Researcher: The target is a DUF960 family protein from Turicibacter sanguinis.

Target sequence: MKRYLTSGVNEKVPIQIQLFCWNEYDKCNQNQESDYLHIFRIEAIQEVVGYKLNIIHEQEQPLYSCSHQINWNSLIDVDKIYIIKQDDYEIMLLAEEY

Starting minibinder sequence: SEMFYEILGQPVRIARKGDKYEVEVYYDDDGEETKRTLEFDANEYDMVEIADAVIEEIKRYAQ

Structure prediction before any mutation:
């Protein structure tokens, strides 16, 4: 299975977040029935010093949603990432590129 | 289950083995490939923390 990412993802999504999303996608595929579309929502959570990210992994069929809080101290200019599963490849892209 | 990435120009393999992530970072040292292996408890580390640790390891190696 070939795995791709768009130039938008490469430019705007830190490698740490890319790896996180791929790993969550892989765990989902291995442990349960998986949809063709996986959505990762990214929200900043204000802290007393700095902030954290909340990353919510979602799919519709079967319905699945899981939230993770991540220590992160930089601003990220992305709020939604998709992973799309096709027959012979998988691609990570920004929601705006869908 | 394993994944292959390139981080800061270095090939990296990340594999889940039971309760641990095994991470291998590959370096070219004057034409010879060397490998650094790291392990992380999957119950204590998320992938962002692992990626950060790998980045720091690569930076330390380059110093």
């Amino acid at each position: 299975m070939k795995r791709y990412l768009t130039s938008g993802v490469n430019e705007k999504v830190p490698i740490q977040i890319q790896l996180f999303c791929w790993n969550e996608y892989d765990k989902c595929n291995q442990n349960q029935e998986s949809d063709y579309l996986h959505i990762f929502r990214i929200e900043a959570i204000q802290e007393v010093v700095g902030y954290k990210l909340n990353i919510i992994h979602e799919q519709e069929q079967p319905l699945y949603s899981c939230s993770h809080q991540i220590n992160w101290n930089s601003l990220i200019d992305v709020d939604k990432i998709y992973i799309i599963k096709q027959d012979d490849y998988e691609i990570m892209l920004l929601a705006e590129e869908y | 289950s394993e994944m292959f990435y390139e981080i800061l120009g270095q090939p990296v393999r990340i594999a889940r083995k039971g309760d641990k992530y095994e991470v291998e970072v590959y370096y070219d040292d004057d034409g010879e490939e060397t490998k650094r292996t790291l392990e992380f408890d999957a119950n204590e580390y998320d992938m962002v923390e692992i990626a950060d640790a790998v980045i720091e390891e690569i930076k330390r190696y380059a110093q």

Modeller: All the structures and outcomes here are computed rather than measured, with each effect judged by how a predicted interface scores.

Researcher: What happens on changing methionine 3 to leucine, in the binder's first strand?

Modeller: The candidate is about level with the start by the score. Met3 rests against the target's Trp22, whereas the branched leucine lies against its Asp26. The binder's Ile14 and Tyr21 also stop packing on the target's Leu19 and Asn23, respectively. These shifts make little net difference, and the start remains the working design.

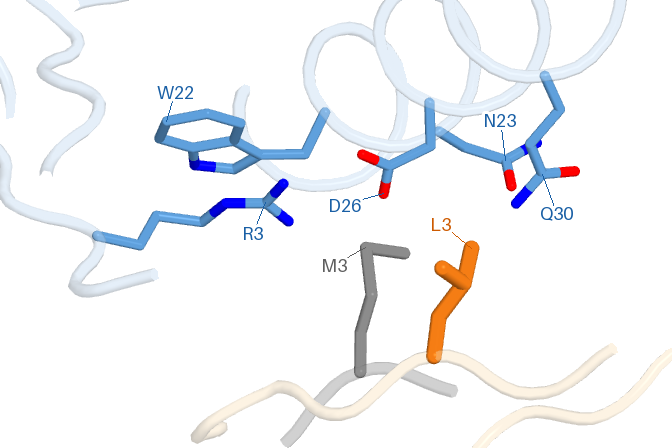
Methionine 3 to leucine near the target's Trp22 and Asp26, with the old side chain in gray, the new one in orange and target residues in blue. Each close-up shows one of several predicted models, with close polar atoms joined by dashes; only those that persist from model to model count as bonds in the text.

Researcher: And isoleucine 7 to valine, along the same strand?

Modeller: By the score, it is essentially a tie. Ile7 only grazes the target's Ile15 and Leu19, while the shorter valine settles against Ile15. Elsewhere, the binder gains contacts with the target's Asp26 and Ile15, but its Met3 leaves the target's Trp22 and its Tyr21 leaves the target's Asn23. Gains and losses may cancel, and Ile7 stays.

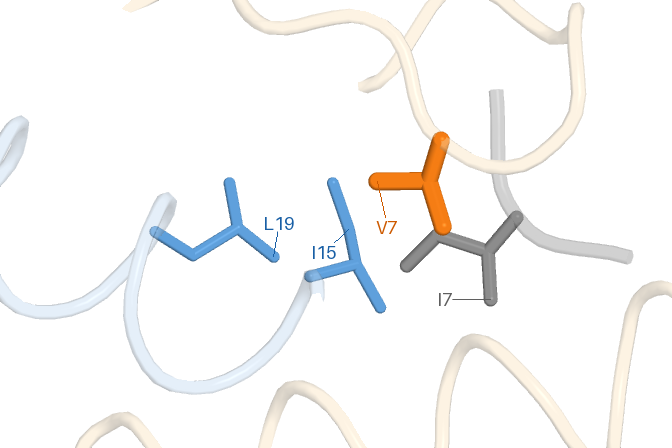
Isoleucine 7 to valine, with the target's Ile15 and Leu19.

Researcher: What about aspartate 46 to leucine, in the loop before the binder's helix?

Modeller: That is inferior by the score, so Asp46 stays. The aspartate just brushes the target's Ile70. Leucine might seem a natural partner for that nonpolar residue, but the candidate has no reliable predicted placement. Aspartate often caps the start of a helix by hydrogen bonding to the backbone, so leucine may be removing a structural support.

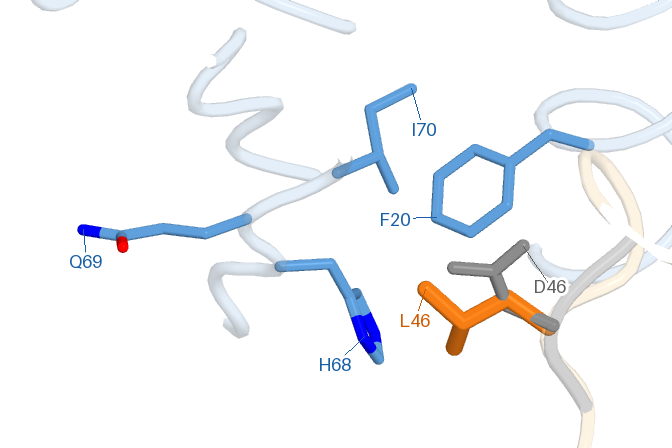
Aspartate 46 to leucine, with the target's Phe20 and Ile70.

Researcher: How does alanine 51 to proline fare, within the helix?

Modeller: It is far inferior by the score and is dropped. Ala51 sits against the target's Gln16, and with proline the prediction finds no convincing arrangement of the two proteins. Proline lacks the backbone hydrogen that a helix needs for regular bonding, and its ring takes more room, so it could both distort the helix and crowd this contact.

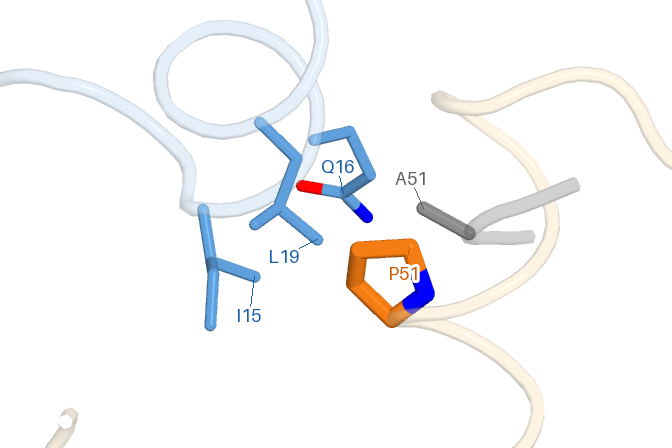
Alanine 51 to proline, with the target's Ile15, Gln16 and Leu19.

Researcher: Suppose we pair tyrosine 21 to tryptophan, in the third strand, with isoleucine 55 to leucine, in the helix?

Modeller: The pair is inferior by the score, and neither is kept. Tyr21 packs against the target's Asn23 and hydrogen bonds to it, while Ile55 leans on the target's Gln16. Tryptophan removes the hydroxyl and leucine moves the side chain's branch point. The resulting complex is too uncertain to read, and either mutation could be responsible.

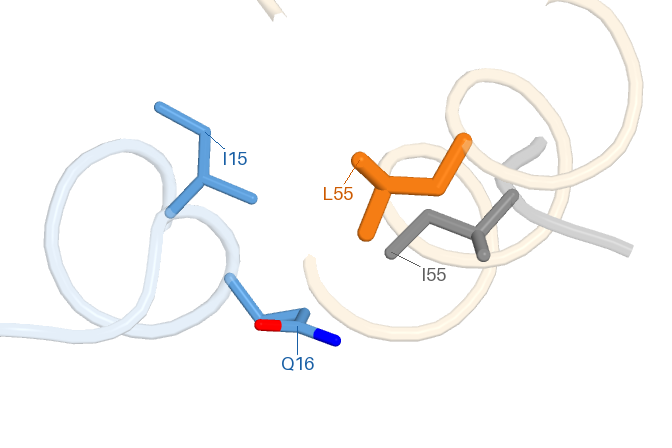
Isoleucine 55 to leucine, with the target's Ile15 and Gln16.

Researcher: What does valine 48 to tyrosine do, early in the helix?

Modeller: By the score it is far inferior, and Val48 stays. The valine nestles among the target's Gln16, Phe20, Ile70 and Trp72, a largely nonpolar pocket. With tyrosine, the binder has no dependable placement. A large ring probably cannot fit where that compact side chain does.

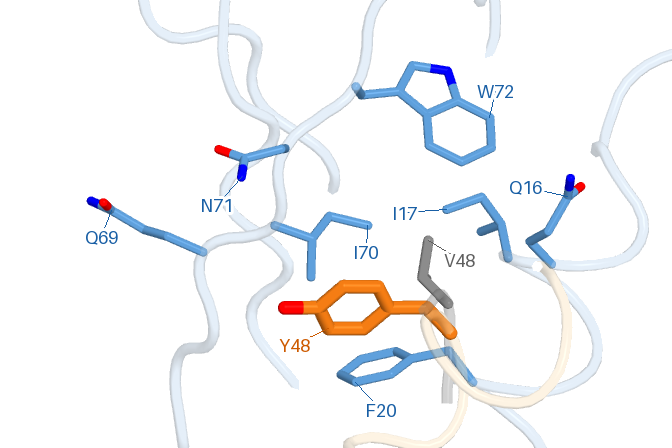
Valine 48 to tyrosine, with the target's Gln16, Phe20, Ile70 and Trp72.

Researcher: And aspartate 46 to asparagine, back in the loop?

Modeller: This candidate is superior by the score and becomes the working design. Asn46 still skims the target's Ile70 and now brushes its Phe20 too, while the binder's Tyr21 loses its packing on the target's Asn23 but keeps the hydrogen bond. Those small shifts hardly explain the gain. Asparagine may preserve a helix cap, which leucine cannot, while removing a charge beside nonpolar target residues.

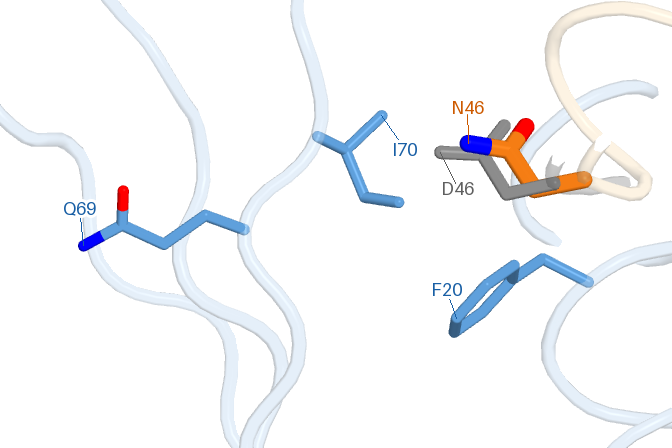
Aspartate 46 to asparagine, with the target's Phe20 and Ile70.

Researcher: What comes of tyrosine 21 to glutamine together with valine 48 to alanine?

Modeller: The result is inferior by the score to the working design, which stands. Glutamine might not reproduce Tyr21's hydrogen bond to the target's Asn23, and alanine would fill less of the pocket by the target's Phe20 and Trp72. Both are plausible costs, but the predicted complex is unreliable and the mutations cannot be separated.

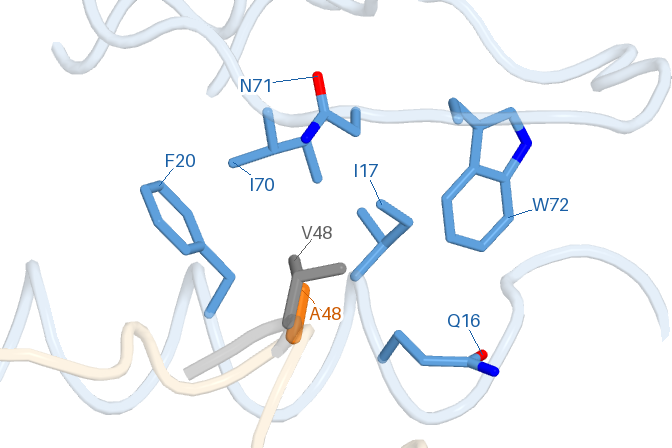
Valine 48 to alanine, with the target's Gln16, Phe20, Ile70 and Trp72.

Researcher: How about glutamate 6 to arginine, in the first strand, plus aspartate 52 to glutamate, in the helix?

Modeller: Together they are far inferior by the score, and both are discarded. Glu6 scarcely reaches the target's Ile15, whereas Asp52 hydrogen bonds to the target's Gln16. One mutation reverses a charge and the other lengthens a hydrogen-bonding side chain. No trustworthy arrangement emerges to show which matters more.

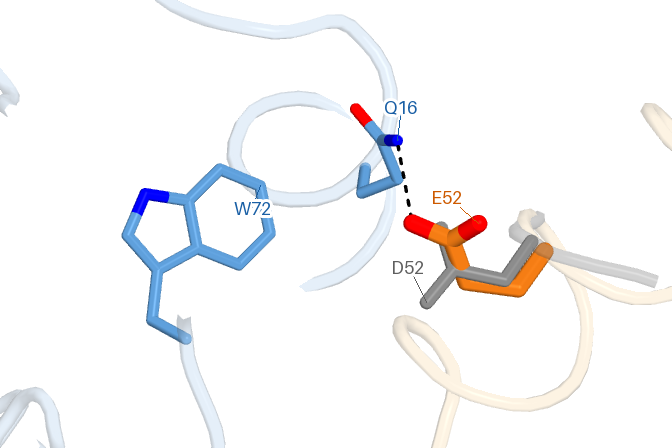
Aspartate 52 to glutamate, with the target's Gln16 and Trp72.

Researcher: And aspartate 52 to phenylalanine, on its own?

Modeller: It is inferior by the score, so Asp52 remains. Phenylalanine has no polar group to take over the hydrogen bond with the target's Gln16. The target's Trp72 is nearby, but the binder's position becomes too doubtful to show any contact between the rings. The site seems to prefer something short and polar.

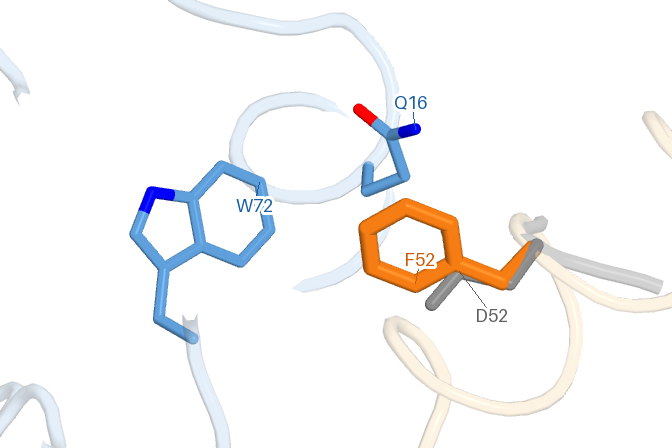
Aspartate 52 to phenylalanine, with the target's Gln16 and Trp72.

Researcher: What is the effect of valine 48 to isoleucine?

Modeller: The score puts it far inferior to the working design, and it is set aside. Isoleucine is just as nonpolar and only one carbon larger, yet valine's fit against the target's Gln16, Phe20, Ile70 and Trp72 gives way to an uncertain complex. I infer that the pocket has very little spare room.

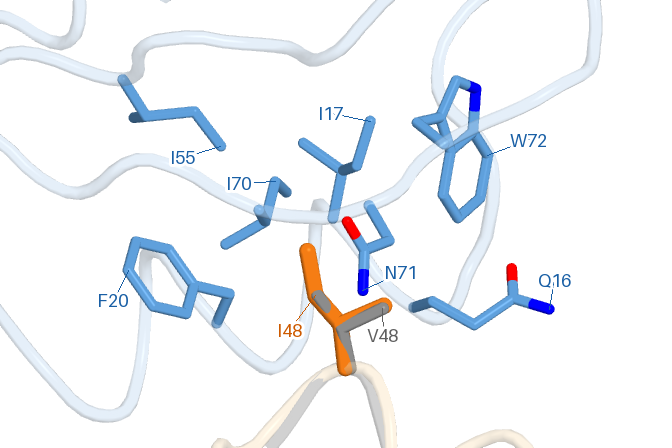
Valine 48 to isoleucine, with the target's Gln16, Phe20, Ile70 and Trp72.

Researcher: What about alanine 51 to glutamine?

Modeller: That is far inferior by the score, and Ala51 is retained. Its packing against the target's Gln16 has no readable counterpart, since the binder is not placed with any certainty. Unlike proline, glutamine is comfortable in helices, so size is the likelier problem. The helix may approach the target too closely here for much more than a methyl group.

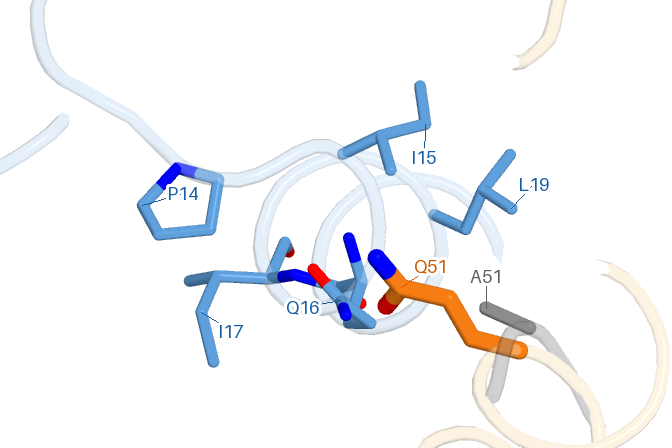
Alanine 51 to glutamine, laid onto the earlier design's pose, with the target's Ile15, Gln16 and Leu19.

Researcher: How does isoleucine 7 to methionine do alongside asparagine 46 to tryptophan?

Modeller: By the score, the combination is far inferior and goes no further. In the working design, Ile7 rests on the target's Ile15, and Asn46 lightly touches the target's Phe20 and Ile70. The candidate offers no credible contacts to compare. Tryptophan would add bulk and remove the possible helix cap, but methionine may contribute to the loss.

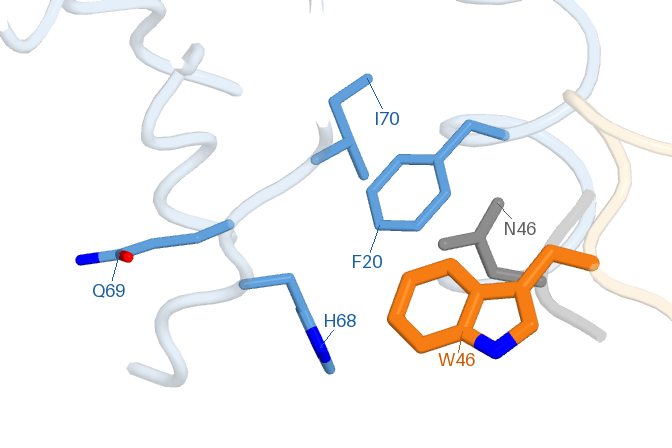
Asparagine 46 to tryptophan, with the target's Phe20 and Ile70.

Researcher: And tyrosine 5 to phenylalanine, in the first strand?

Modeller: It is far superior by the score, making this the new working design. Tyr5 lies against the target's Leu19 and Trp22, and Phe5 keeps only the Leu19 contact. Meanwhile, the binder's Ser1 gains a hydrogen bond to the target's Gln30, and its Met3 packs on the target's Asn23. Shedding the hydroxyl may let the strand sit more comfortably, though the contacts don't fully explain so large a gain.

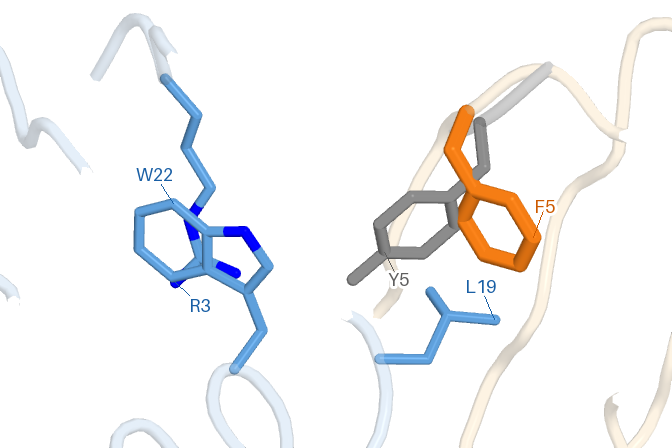
Tyrosine 5 to phenylalanine, with the target's Arg3, Leu19 and Trp22.

Researcher: What happens with aspartate 52 to tyrosine?

Modeller: This one is far inferior by the score, leaving Asp52 in place. Aspartate's hydrogen bond to the target's Gln16 has no reliably modelled replacement. Tyrosine can hydrogen bond, but its hydroxyl lies at the far end of a rigid ring, so its reach and bulk probably suit this spot poorly.

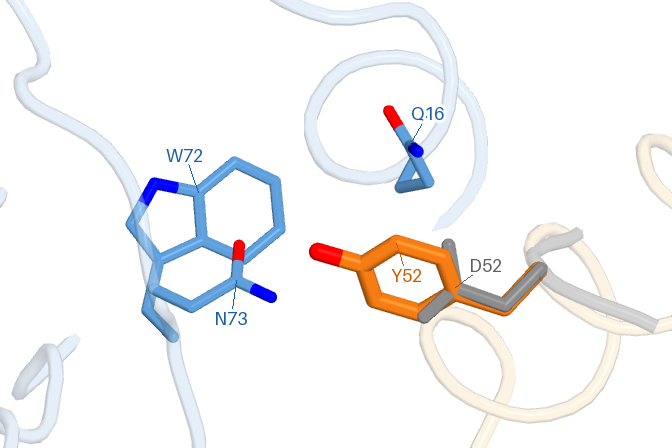
Aspartate 52 to tyrosine, with the target's Gln16 and Trp72.

Researcher: And valine 48 to asparagine?

Modeller: Far inferior by the score, so valine stays. The prediction can no longer settle where the binder belongs. Asparagine is close to valine in size, but it would bury a polar amide among the target's Phe20, Ile70 and Trp72. The pocket appears to need nonpolar chemistry as well as the right dimensions.

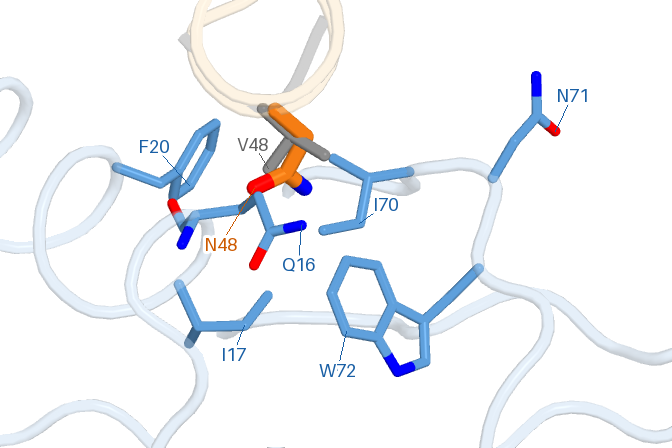
Valine 48 to asparagine, laid onto the earlier design's pose, with the target's Gln16, Phe20, Ile70 and Trp72.

Researcher: How does phenylalanine 5 to glutamine compare?

Modeller: It is far inferior by the score, and Phe5 is kept. Glutamine maintains the packing on the target's Leu19 and even adds contact with its Ile15, so a loss of contacts is not the explanation. A long, flexible side chain with a polar tip may simply match those nonpolar residues badly.

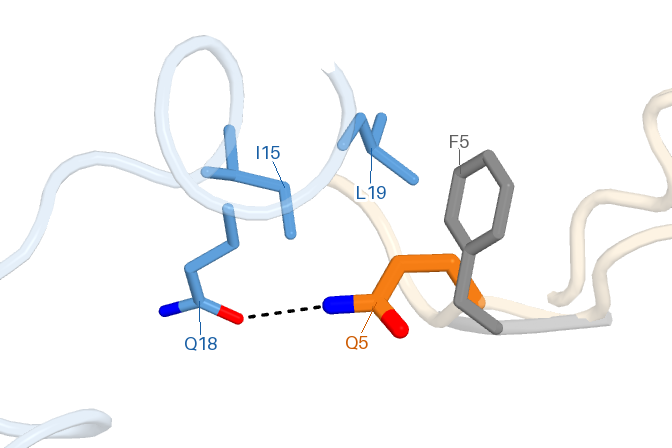
Phenylalanine 5 to glutamine, with the target's Ile15, Gln18 and Leu19.

Researcher: What about phenylalanine 5 to threonine combined with aspartate 52 to asparagine?

Modeller: The pair is superior by the score, and both mutations enter the working design. Thr5 still packs on the target's Leu19, and Asn52 still hydrogen bonds to its Gln16, so the contacts leave the gain unexplained. Threonine favors strands and offers a methyl group for packing, while asparagine keeps aspartate's reach without its charge. Neither can be credited alone.

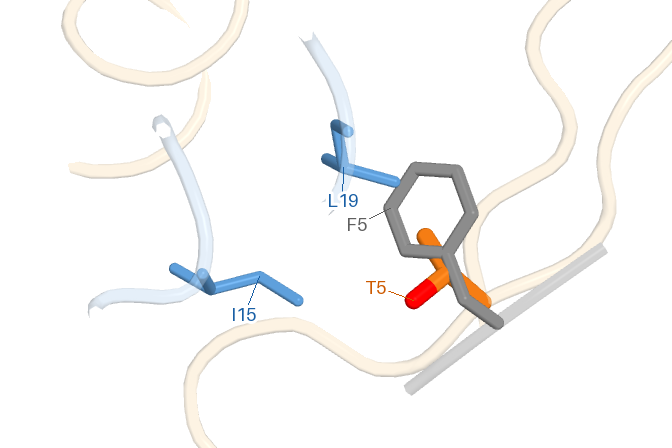
Phenylalanine 5 to threonine, with the target's Ile15 and Leu19.

Researcher: And tyrosine 21 to tryptophan with asparagine 46 to histidine?

Modeller: By the score that is far inferior, and neither is adopted. Trp21 packs on the target's Asn23 but lacks tyrosine's hydrogen bond, and the binder's Met3 loses contact with that residue. His46 presses on the target's Ile70, which asparagine only grazes, and the binder's Ile14 meets the target's Leu19. The added packing may not repay the lost bond or the altered loop, though each mutation's share is unknown.

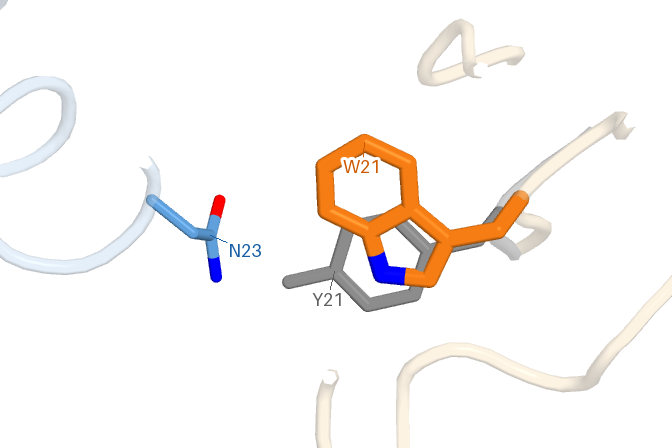
Tyrosine 21 to tryptophan, with the target's Asn23.

Researcher: Which design is best overall?

Modeller: The one carrying tyrosine 5 to threonine, aspartate 46 to asparagine and aspartate 52 to asparagine. It is far superior to the start by the score, and its interface is predicted with confidence, though whether it really binds is unknown.

Final sequence: SEMFTEILGQPVRIARKGDKYEVEVYYDDDGEETKRTLEFDANEYNMVEIANAVIEEIKRYAQ

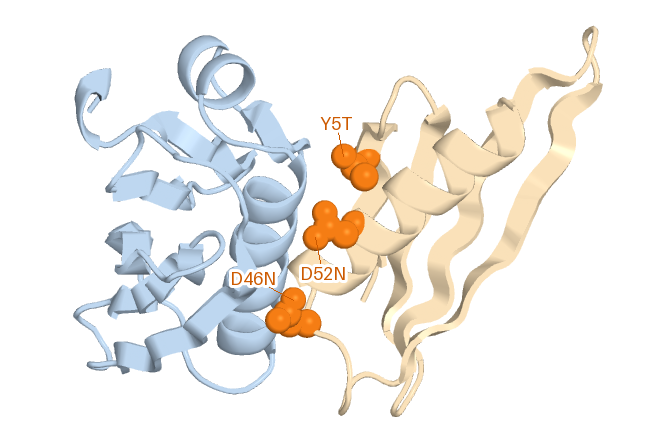
The whole final complex, with the target in pale blue, the binder in pale orange and the side chains that differ from the start as orange spheres.

Researcher: So what does this target want from a binder?

Modeller: The predictions favor a closely fitted helix. The binder's Val48 fills the pocket formed by the target's Gln16, Phe20, Ile70 and Trp72, and larger or polar replacements fare badly. Position 51 favors tiny alanine over proline or glutamine. Position 52 favors a short hydrogen-bonding partner for the target's Gln16, aspartate or asparagine, over aromatic rings. The binder's Ile55 also rests on that glutamine, while its Met47, never varied, covers the target's Leu19, Phe20 and Asn23. Just before the helix, position 46 does best with small, neutral, polar asparagine.

On the binder's strands, Met3 meets the target's Trp22 and Asn23, though leucine does about as well. Position 5 favors packing on the target's Leu19 with phenylalanine, or with threonine alongside Asn52, and disfavors glutamine. Tyr21 seems worth keeping for its hydrogen bond to the target's Asn23, although its replacements all come paired with other mutations. Above all, the predictions favor keeping the fit tight and avoiding extra bulk at binder positions 48, 51 and 52.